# A nanobody against an HxlR-type protein, mutation by mutation

Our target was an HTH hxlR-type domain-containing protein from Bacteroidota: MLQKCKEDQQLSISQKNLTTNIIQMKEAKCPAEELLKSIAGKWKPQILKLAIDNPIRFNALLRQLEGATKQAIATALKELETEGILSKETIKLKPLHIEYSLTEKGKKIIPLLQQLEDF

We started from this nanobody, numbered sequentially along its chain: ELQLVESGGGLVQAGGSLTVSCAASGRVPIVLSVGWSRQAPGKERELVAGIRRFRGTIYADTVKGRFTISRDNAKNTLYLQMNSLKPEDTAMYYCAAKTFSEEEGLRVYWGQGTQVTVSG

Predicted starting complex, target first:
């Protein structure tokens, strides 16, 4: 699936001048591009990057994502949880300690995103 | 629309150093990767160095240890520090950004290029 998407984009680029084909690439013809659109909401890609190696916490995201408001981060985390990409776990209540981790679905999405970032 | 403008190319003696820059202007979408490619006459364009959002920095084997890519987010500028230059590094150097937005999906932007010539 992702391989087919890369091949379709490569064919379109290689058959046409790279500098003039940008508009033609905006048509969403492949599942990987639809996946990108589903996680395109503000801050979602940055949150996913930070979740790759370790569970993440809301306050750490607020510190690490320059310019992000509490509301924007909360919205992004809720959407990623609803889509089954992150899972939320309450580690303890006093003091409150909540972590977000990649689900099995989330772990499968990361390699796809990594392939899309290749030159 | 995002525009990329390279600068800093020129003529340099073998063994010398040069920094090329790429300034981004306009609306900047979410960046998946930014980088430098080069093309010598009669050769295909090749990746030199890149910064990828998820997997970090990558260098072509031919430039590892000699070139350093860096980014100044406050200035929206990408740099390539080139040390220990060789005549084989002579090429047109192009900046590129691979971006993503809800409105347009995946896109690739290229600069016009800056010439680097290394004399023996």
């Amino acid at each position: 699936m992702l391989q087919k998407c890369k091949e379709d984009q490569q064919l379109s680029i290689s058959q046409k001048n790279l500098t003039t084909n940008i508009i033609q690439m905006k048509e969403a013809k492949c599942p990987a591009e639809e996946l990108l659109k589903s996680i395109a909401g503000k801050w979602k890609p940055q949150i996913l990057k930070l979740a790759i190696d370790n569970p993440i916490r809301f306050n750490a995201l607020l510190r690490q994502l320059e310019g992000a408001t509490k509301q924007a981060i909360a919205t992004a985390l809720k959407e990623l949880e609803t889509e089954g990409i992150l899972s939320k776990e309450t580690i303890k209540l006093k003091p409150l300690h909540i972590e977000y981790s990649l689900t099995e679905k989330g772990k499968k999405i990361i390699p796809l995103l990594q392939q899309l970032e290749d030159f | 629309e995002l525009q990329l403008v390279e600068s800093g190319g020129g003529l340099v003696q073998a063994g010398g150093s040069l920094t090329v820059s790429c300034a981004a202007s306009g609306r900047v979408p979410i960046v998946l990767s930014v980088g430098w490619s080069r093309q010598a006459p009669g050769k295909e364009r090749e990746l030199v160095a890149g910064i990828r959002r998820f997997r970090g920095t990558i260098y072509a084997d031919t430039v590892k240890g000699r070139f350093t890519i860096s980014r100044d987010n406050a200035k929206n500028t990408l740099y390539l520090q080139m040390n220990s230059l060789k005549p084989e590094d002579t090429a047109m150097y192009y900046c590129a950004a691979k971006t993503f937005s809800e409105e347009e999906g995946l896109r690739v932007y290229w600069g016009q290029g800056t010439q680097v010539t290394v004399s023996g």

Every structure and every effect on binding came from computation, and none was measured.

## CDR1 and CDR2 at the target's C-terminal end

We began with L32→R and R107→M, and predicted affinity was far lower. L32 had rested against target E117, while R107 had no stable contact. An arginine near a glutamate might sound attractive, but the variant could not be placed reliably, so the damage could not be traced to either mutation.

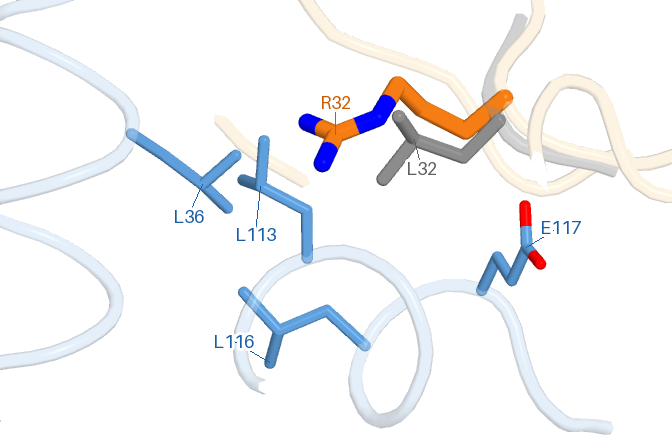
L32→R overlaid on the parent's pose near target L36, L116 and E117, with the old side chain gray, the new one orange and target residues blue. Each close-up shows one of several predicted models, with close polar atoms joined by dashes; the text follows the consensus of the predictions, so the two can differ.

Next came R52→H with Y109→F, which ranked far lower than the parent. R52 had leaned on target E117, and Y109 had no lasting partner. Histidine is shorter and mostly uncharged, and phenylalanine lacks tyrosine's hydroxyl, but without a dependable complex we could not tell which mattered.

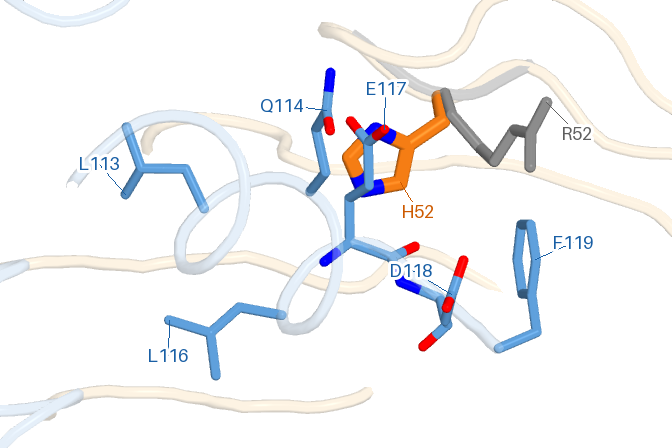
R52→H overlaid on the parent's pose near target E117, D118 and F119.

F54→K with R55→N gave a far poorer predicted binder. Consider what these residues had been doing. F54 lay against target K49, L113 and E117, while R55 formed salt bridges with target E117 and D118 and hydrogen-bonded to the Q114 backbone. No convincing pose remained, plausibly because a hydrophobic contact and the charge pairing were disturbed together.

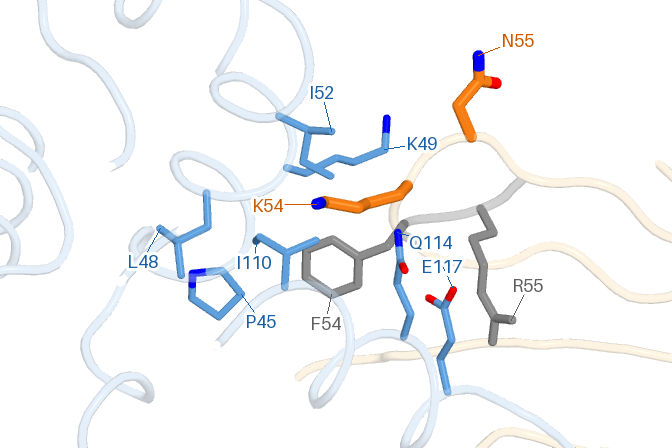
F54→K and R55→N overlaid on the parent's pose near target L48, K49, Q114 and E117.

With S33→F and K98→N, predicted affinity was again far lower. S33 had hydrogen-bonded to the target backbone at E117, and K98 at L116 and D118. Phenylalanine has no hydroxyl and asparagine lacks lysine's reach, so either might explain why no reliable pose emerged. The starting design remained the parent.

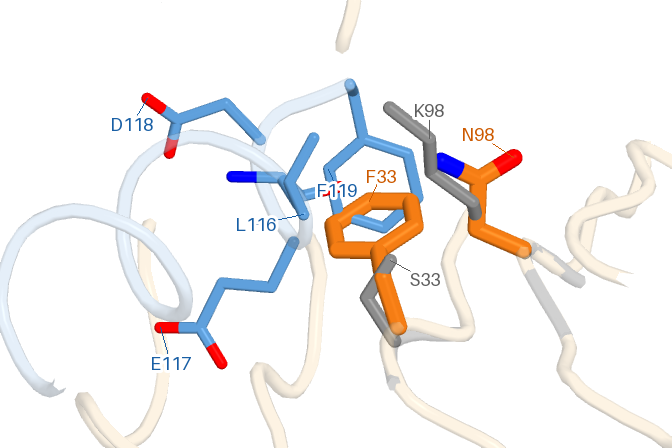
S33→F and K98→N overlaid on the parent's pose beside target L116 through F119.

The following step, R53→L, ranked higher and became the parent. Arginine had contributed only a backbone hydrogen bond to target E117. Leucine kept it, added another to target K49, and settled against target P45. A nonpolar side chain probably suited that proline ring better than a positive charge close to a lysine did.

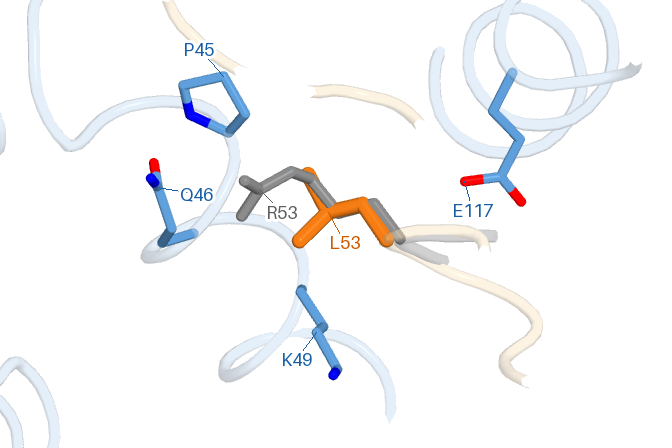
R53→L beside target P45, Q46, K49 and E117.

## Around target L113, L116 and F119

We then tried L106→M in CDR3, and predicted affinity was essentially unchanged. Leucine had only grazed target L2, L36 and L116, whereas the flexible methionine lay more fully against the latter two. The closer fit brought no advantage, so leucine stayed.

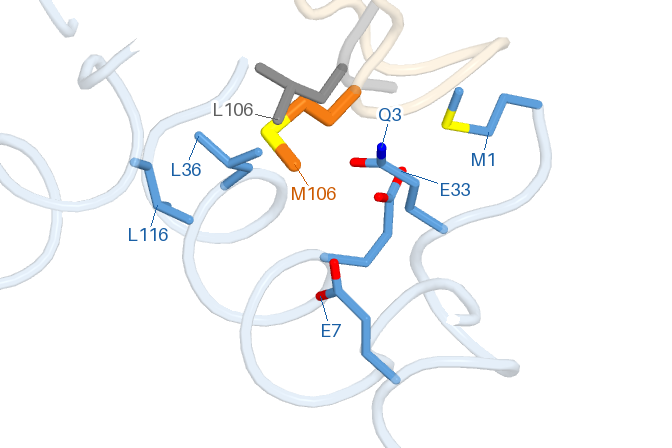
L106→M near target E33, L36 and L116.

S33→M together with F54→Q was far inferior by the score. In this parent, the F54 ring met target L48, K49, L113, Q114 and E117, and S33 still bonded to the target backbone. The pair made a hydrophobic position polar and a small polar position bulkier. Either could have been costly, and no trustworthy pose was there to separate them.

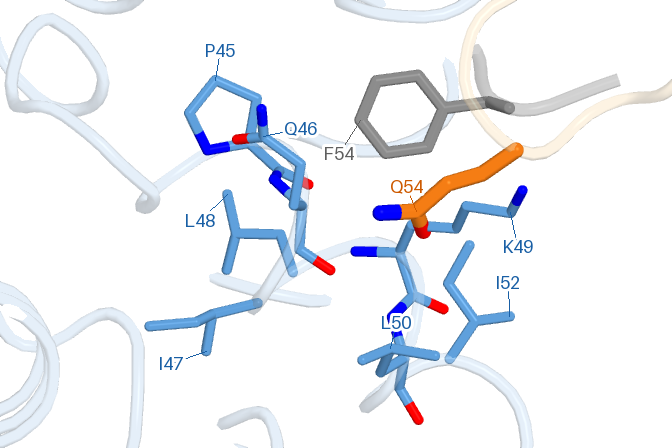
F54→Q overlaid on the parent's pose near target P45, L48, K49 and I52.

G35→S ranked level with the parent and was not kept. Serine lay against target F119, which glycine had hardly reached. Elsewhere, binder R52 gained a salt bridge to target D118 and binder I58 met F119, but K98 lost its packing against target L116. Those changes may have offset one another.

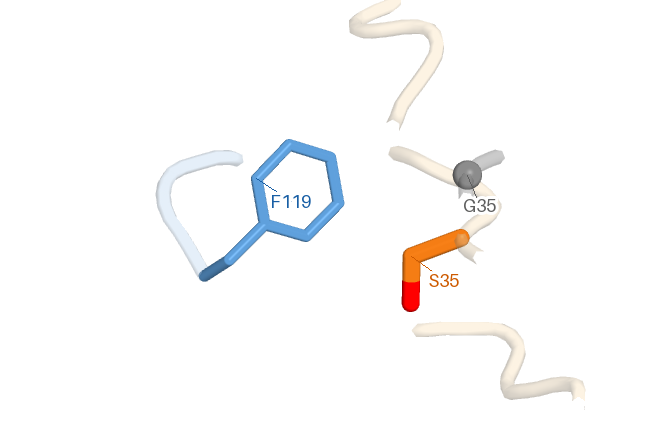
G35→S beside target F119.

R52→L likewise left predicted affinity about where it was. Leucine rested on target E117 just as arginine had, which suggested that this contact needed an aliphatic stretch more than a charge. The earlier histidine pair therefore probably suffered from something other than lost charge. We kept arginine.

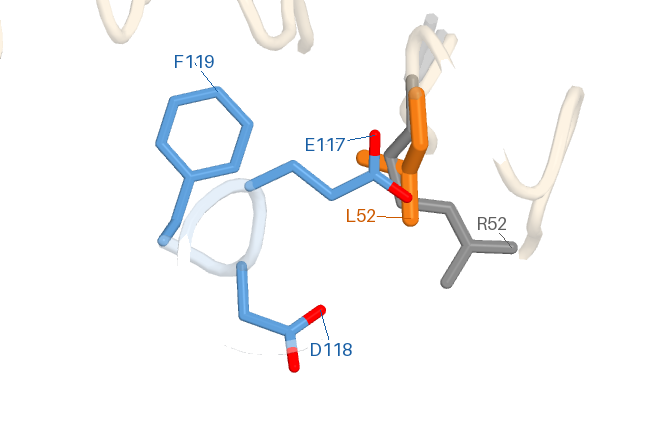
R52→L beside target E117, D118 and F119.

Combining G35→R with E102→D produced a comparable predicted binder, and the parent stood. Arginine reached target F119, while the shorter aspartate gave up glutamate's contact with target A40 and only brushed K37. Binder S33 and K98 also lost their packing on target F119 and L116, respectively. Once again, filling position 35 came with losses elsewhere.

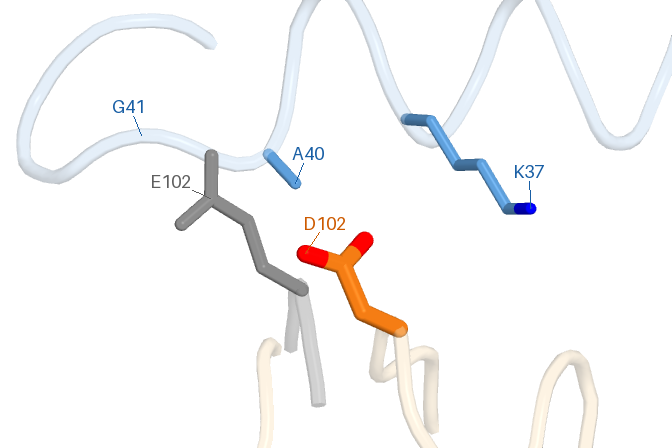
E102→D near target K37, A40 and G41.

F54→M on its own was about equal by the score. Methionine kept most of the ring's partners and the backbone bond to target E117, exchanging target L48 for I52 and I110, while binder L53 slipped off target P45. Phenylalanine stayed, but the position appeared to need hydrophobic bulk rather than an aromatic ring as such.

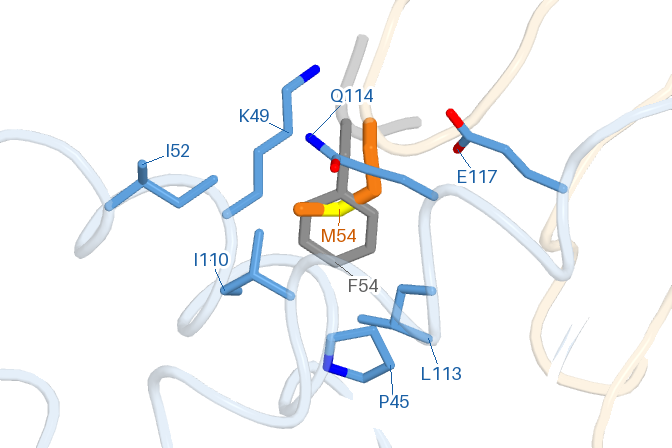
F54→M among target K49, I52, I110, L113, Q114 and E117.

When V34→I was paired with L53→K, predicted affinity was lower. Isoleucine, like valine, only skimmed target F119, and lysine retained leucine's contacts with target P45, K49 and E117, although the pose moved. The contacts alone did not explain the drop. It fitted a preference for an uncharged residue at 53, though the mutation at 34 may have contributed.

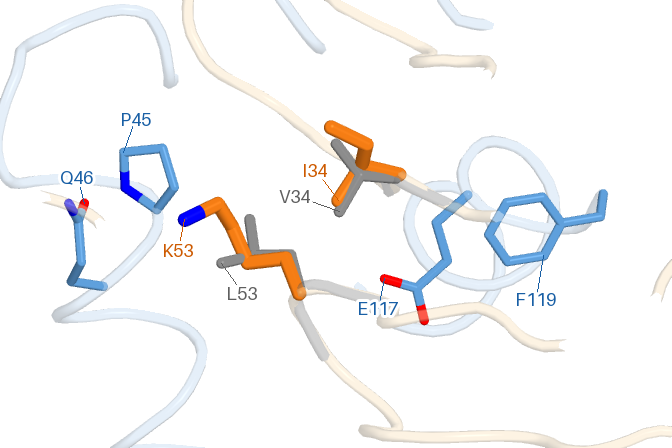
L53→K and V34→I near target P45, E117 and F119, with the parent overlaid on the new pose.

R55→D with K98→M ranked far lower. Aspartate put a negative charge where arginine had paired with target E117 and D118, and methionine removed the amino group that had bonded to the target backbone. Repulsion and lost hydrogen bonds were both plausible causes, but the variant had no reliable pose to inspect.

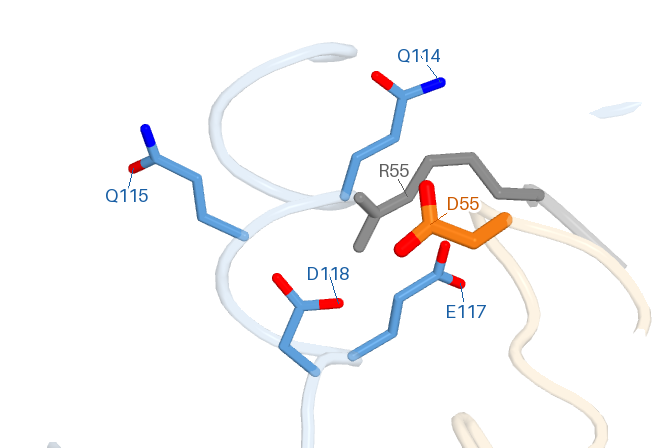
R55→D overlaid on the parent's pose near target Q114, E117 and D118.

## From target L36 and P45 across to E117

P29→D with R55→L gave a better predicted binder, and both were carried forward. Leucine gave up the salt bridges and the bond to target Q114, yet still lay against Q114 and E117 and kept its backbone bond to E117. Aspartate just reached target A40, where proline had had no stable contact. Meanwhile, binder I30 gained target L36 and I39, and L53 left target P45. A better-seated CDR1 may have outweighed the losses, though neither mutation was tested alone.

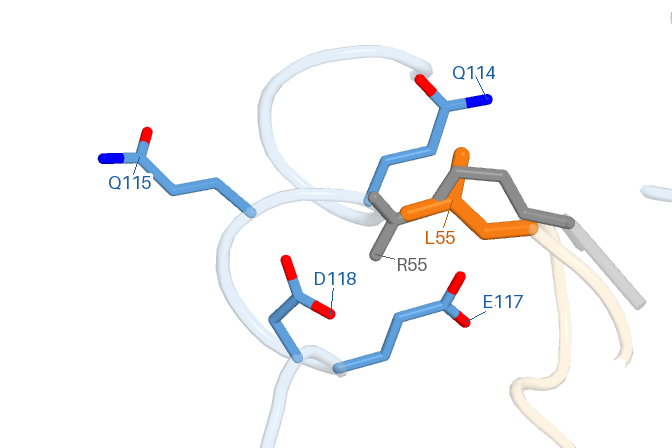
R55→L beside target Q114, Q115, E117 and D118.

On this new parent, I30→E with E102→Q made little difference to the ranking and was not kept. Isoleucine had covered target L36, I39, A40 and P45, while glutamate only grazed K42 and Q46. Glutamine at 102 traded target K37 for packing on A40 and a bond to its backbone. The pose shifted, bringing binder D29 against target K42 and W43, which perhaps compensated for contacts lost by binder L32, L53 and L55.

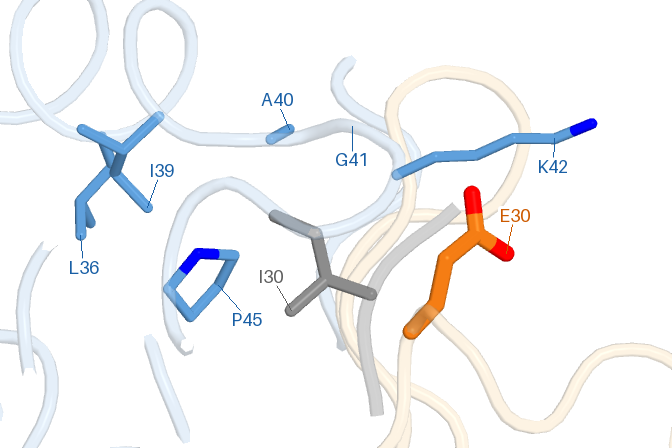
I30→E near target L36, I39, A40, K42 and P45.

Predicted affinity also held steady with I51→Q. Isoleucine's marginal contact with target F119 disappeared, as did the packing of binder R52 on that ring. Neither seemed to contribute much, and the parent was retained.

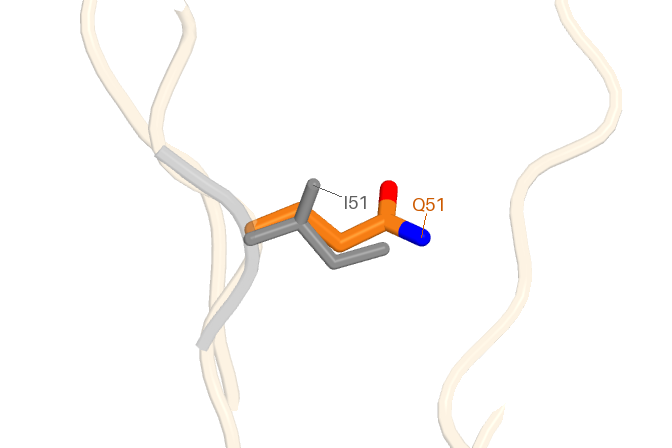
I51→Q, with no target residue close enough to be drawn.

D29→F with F100→Q was far inferior by the score. F100 had stretched across target E33, L36 and K37, whereas glutamine scarcely reached L36 and A40. The new ring at 29 found no steady partner. Binder I30 and L32 also came away from target L36, and gains by S33, R52 and L53 did not make up the difference. The pair seemed to have dismantled a hydrophobic cluster around L36.

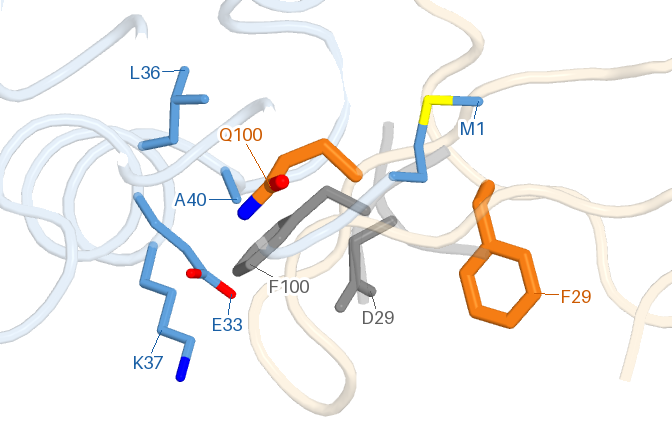
F100→Q and D29→F near target E33, L36, K37 and A40.

L32→Y alone made a poorer predicted binder. Leucine had spanned target L36 and E117; tyrosine kept E117 but exchanged L36 for L116. The larger, more polar side chain probably fitted less well between those two parts of the target, so leucine remained.

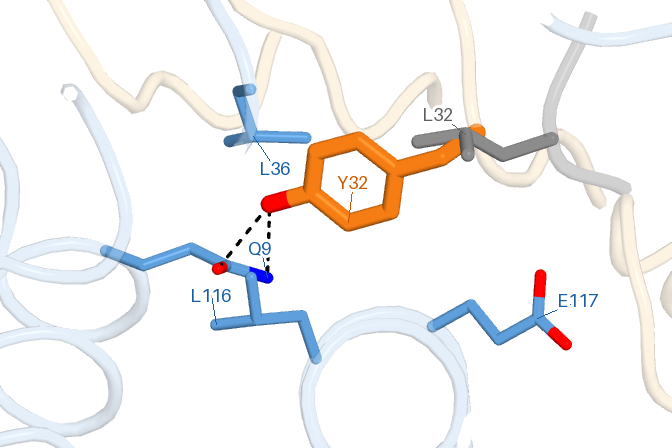
L32→Y among target Q9, L36, L116 and E117.

With I30→L and L55→R, predicted affinity was higher, and both were kept. Arginine recovered its salt bridges to target E117 and D118 and its bond to the Q114 backbone. Leucine at 30 retained only target P45 from isoleucine's broader patch. Binder L53 returned to P45, A96 and K98 replaced L47 and R52 against target F119, and F54 lost target I52. The restored charge pairing may have helped, but an earlier pair had ranked higher while removing it, so its value may depend on the accompanying CDR1 residues.

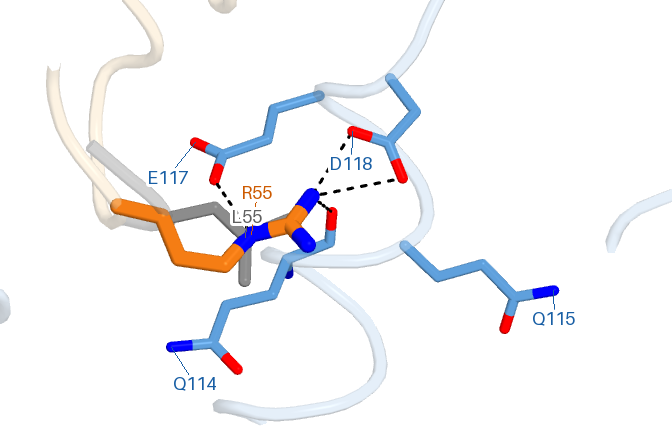
L55→R beside target Q114, Q115, E117 and D118.

## The interface as a whole

That step gave the best design overall, a far better predicted binder than the start, differing from it by P29→D, I30→L and R53→L.

Its sequence was: ELQLVESGGGLVQAGGSLTVSCAASGRVDLVLSVGWSRQAPGKERELVAGIRLFRGTIYADTVKGRFTISRDNAKNTLYLQMNSLKPEDTAMYYCAAKTFSEEEGLRVYWGQGTQVTVSG

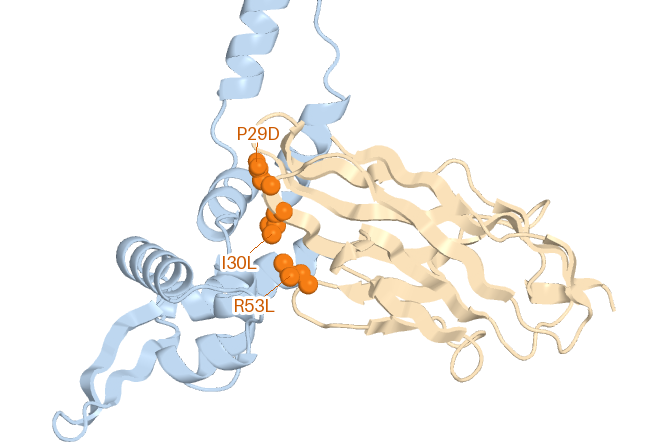
The final complex, with the target pale blue, the binder pale orange and side chains that differ from the start as orange spheres.

So what did this target want? The predictions favored a polar grip on its C-terminal end. The backbone of binder residues 53 to 55 held target E117, while a small hydroxyl at 33 and a long lysine at 98 bonded to the target backbone. Arginine at 55 complemented target E117 and D118, although leucine was also workable alongside D29.

Around that grip, they favored hydrophobic side chains: leucine at 53 against target P45, the only gain isolated by a single mutation; phenylalanine or methionine at 54 against target L113; and leucine at 32 with phenylalanine at 100 against target L36. Binder positions 35, 51, 102 and 106 tolerated the replacements tried, and 52 accepted leucine.

The predictions argued against tyrosine at 32. With the caution that the other evidence came from paired mutations, they also disfavored arginine at 32, bulk at 33, lysine at 53, polar residues at 54 or 100, aspartate or asparagine at 55, and replacing K98.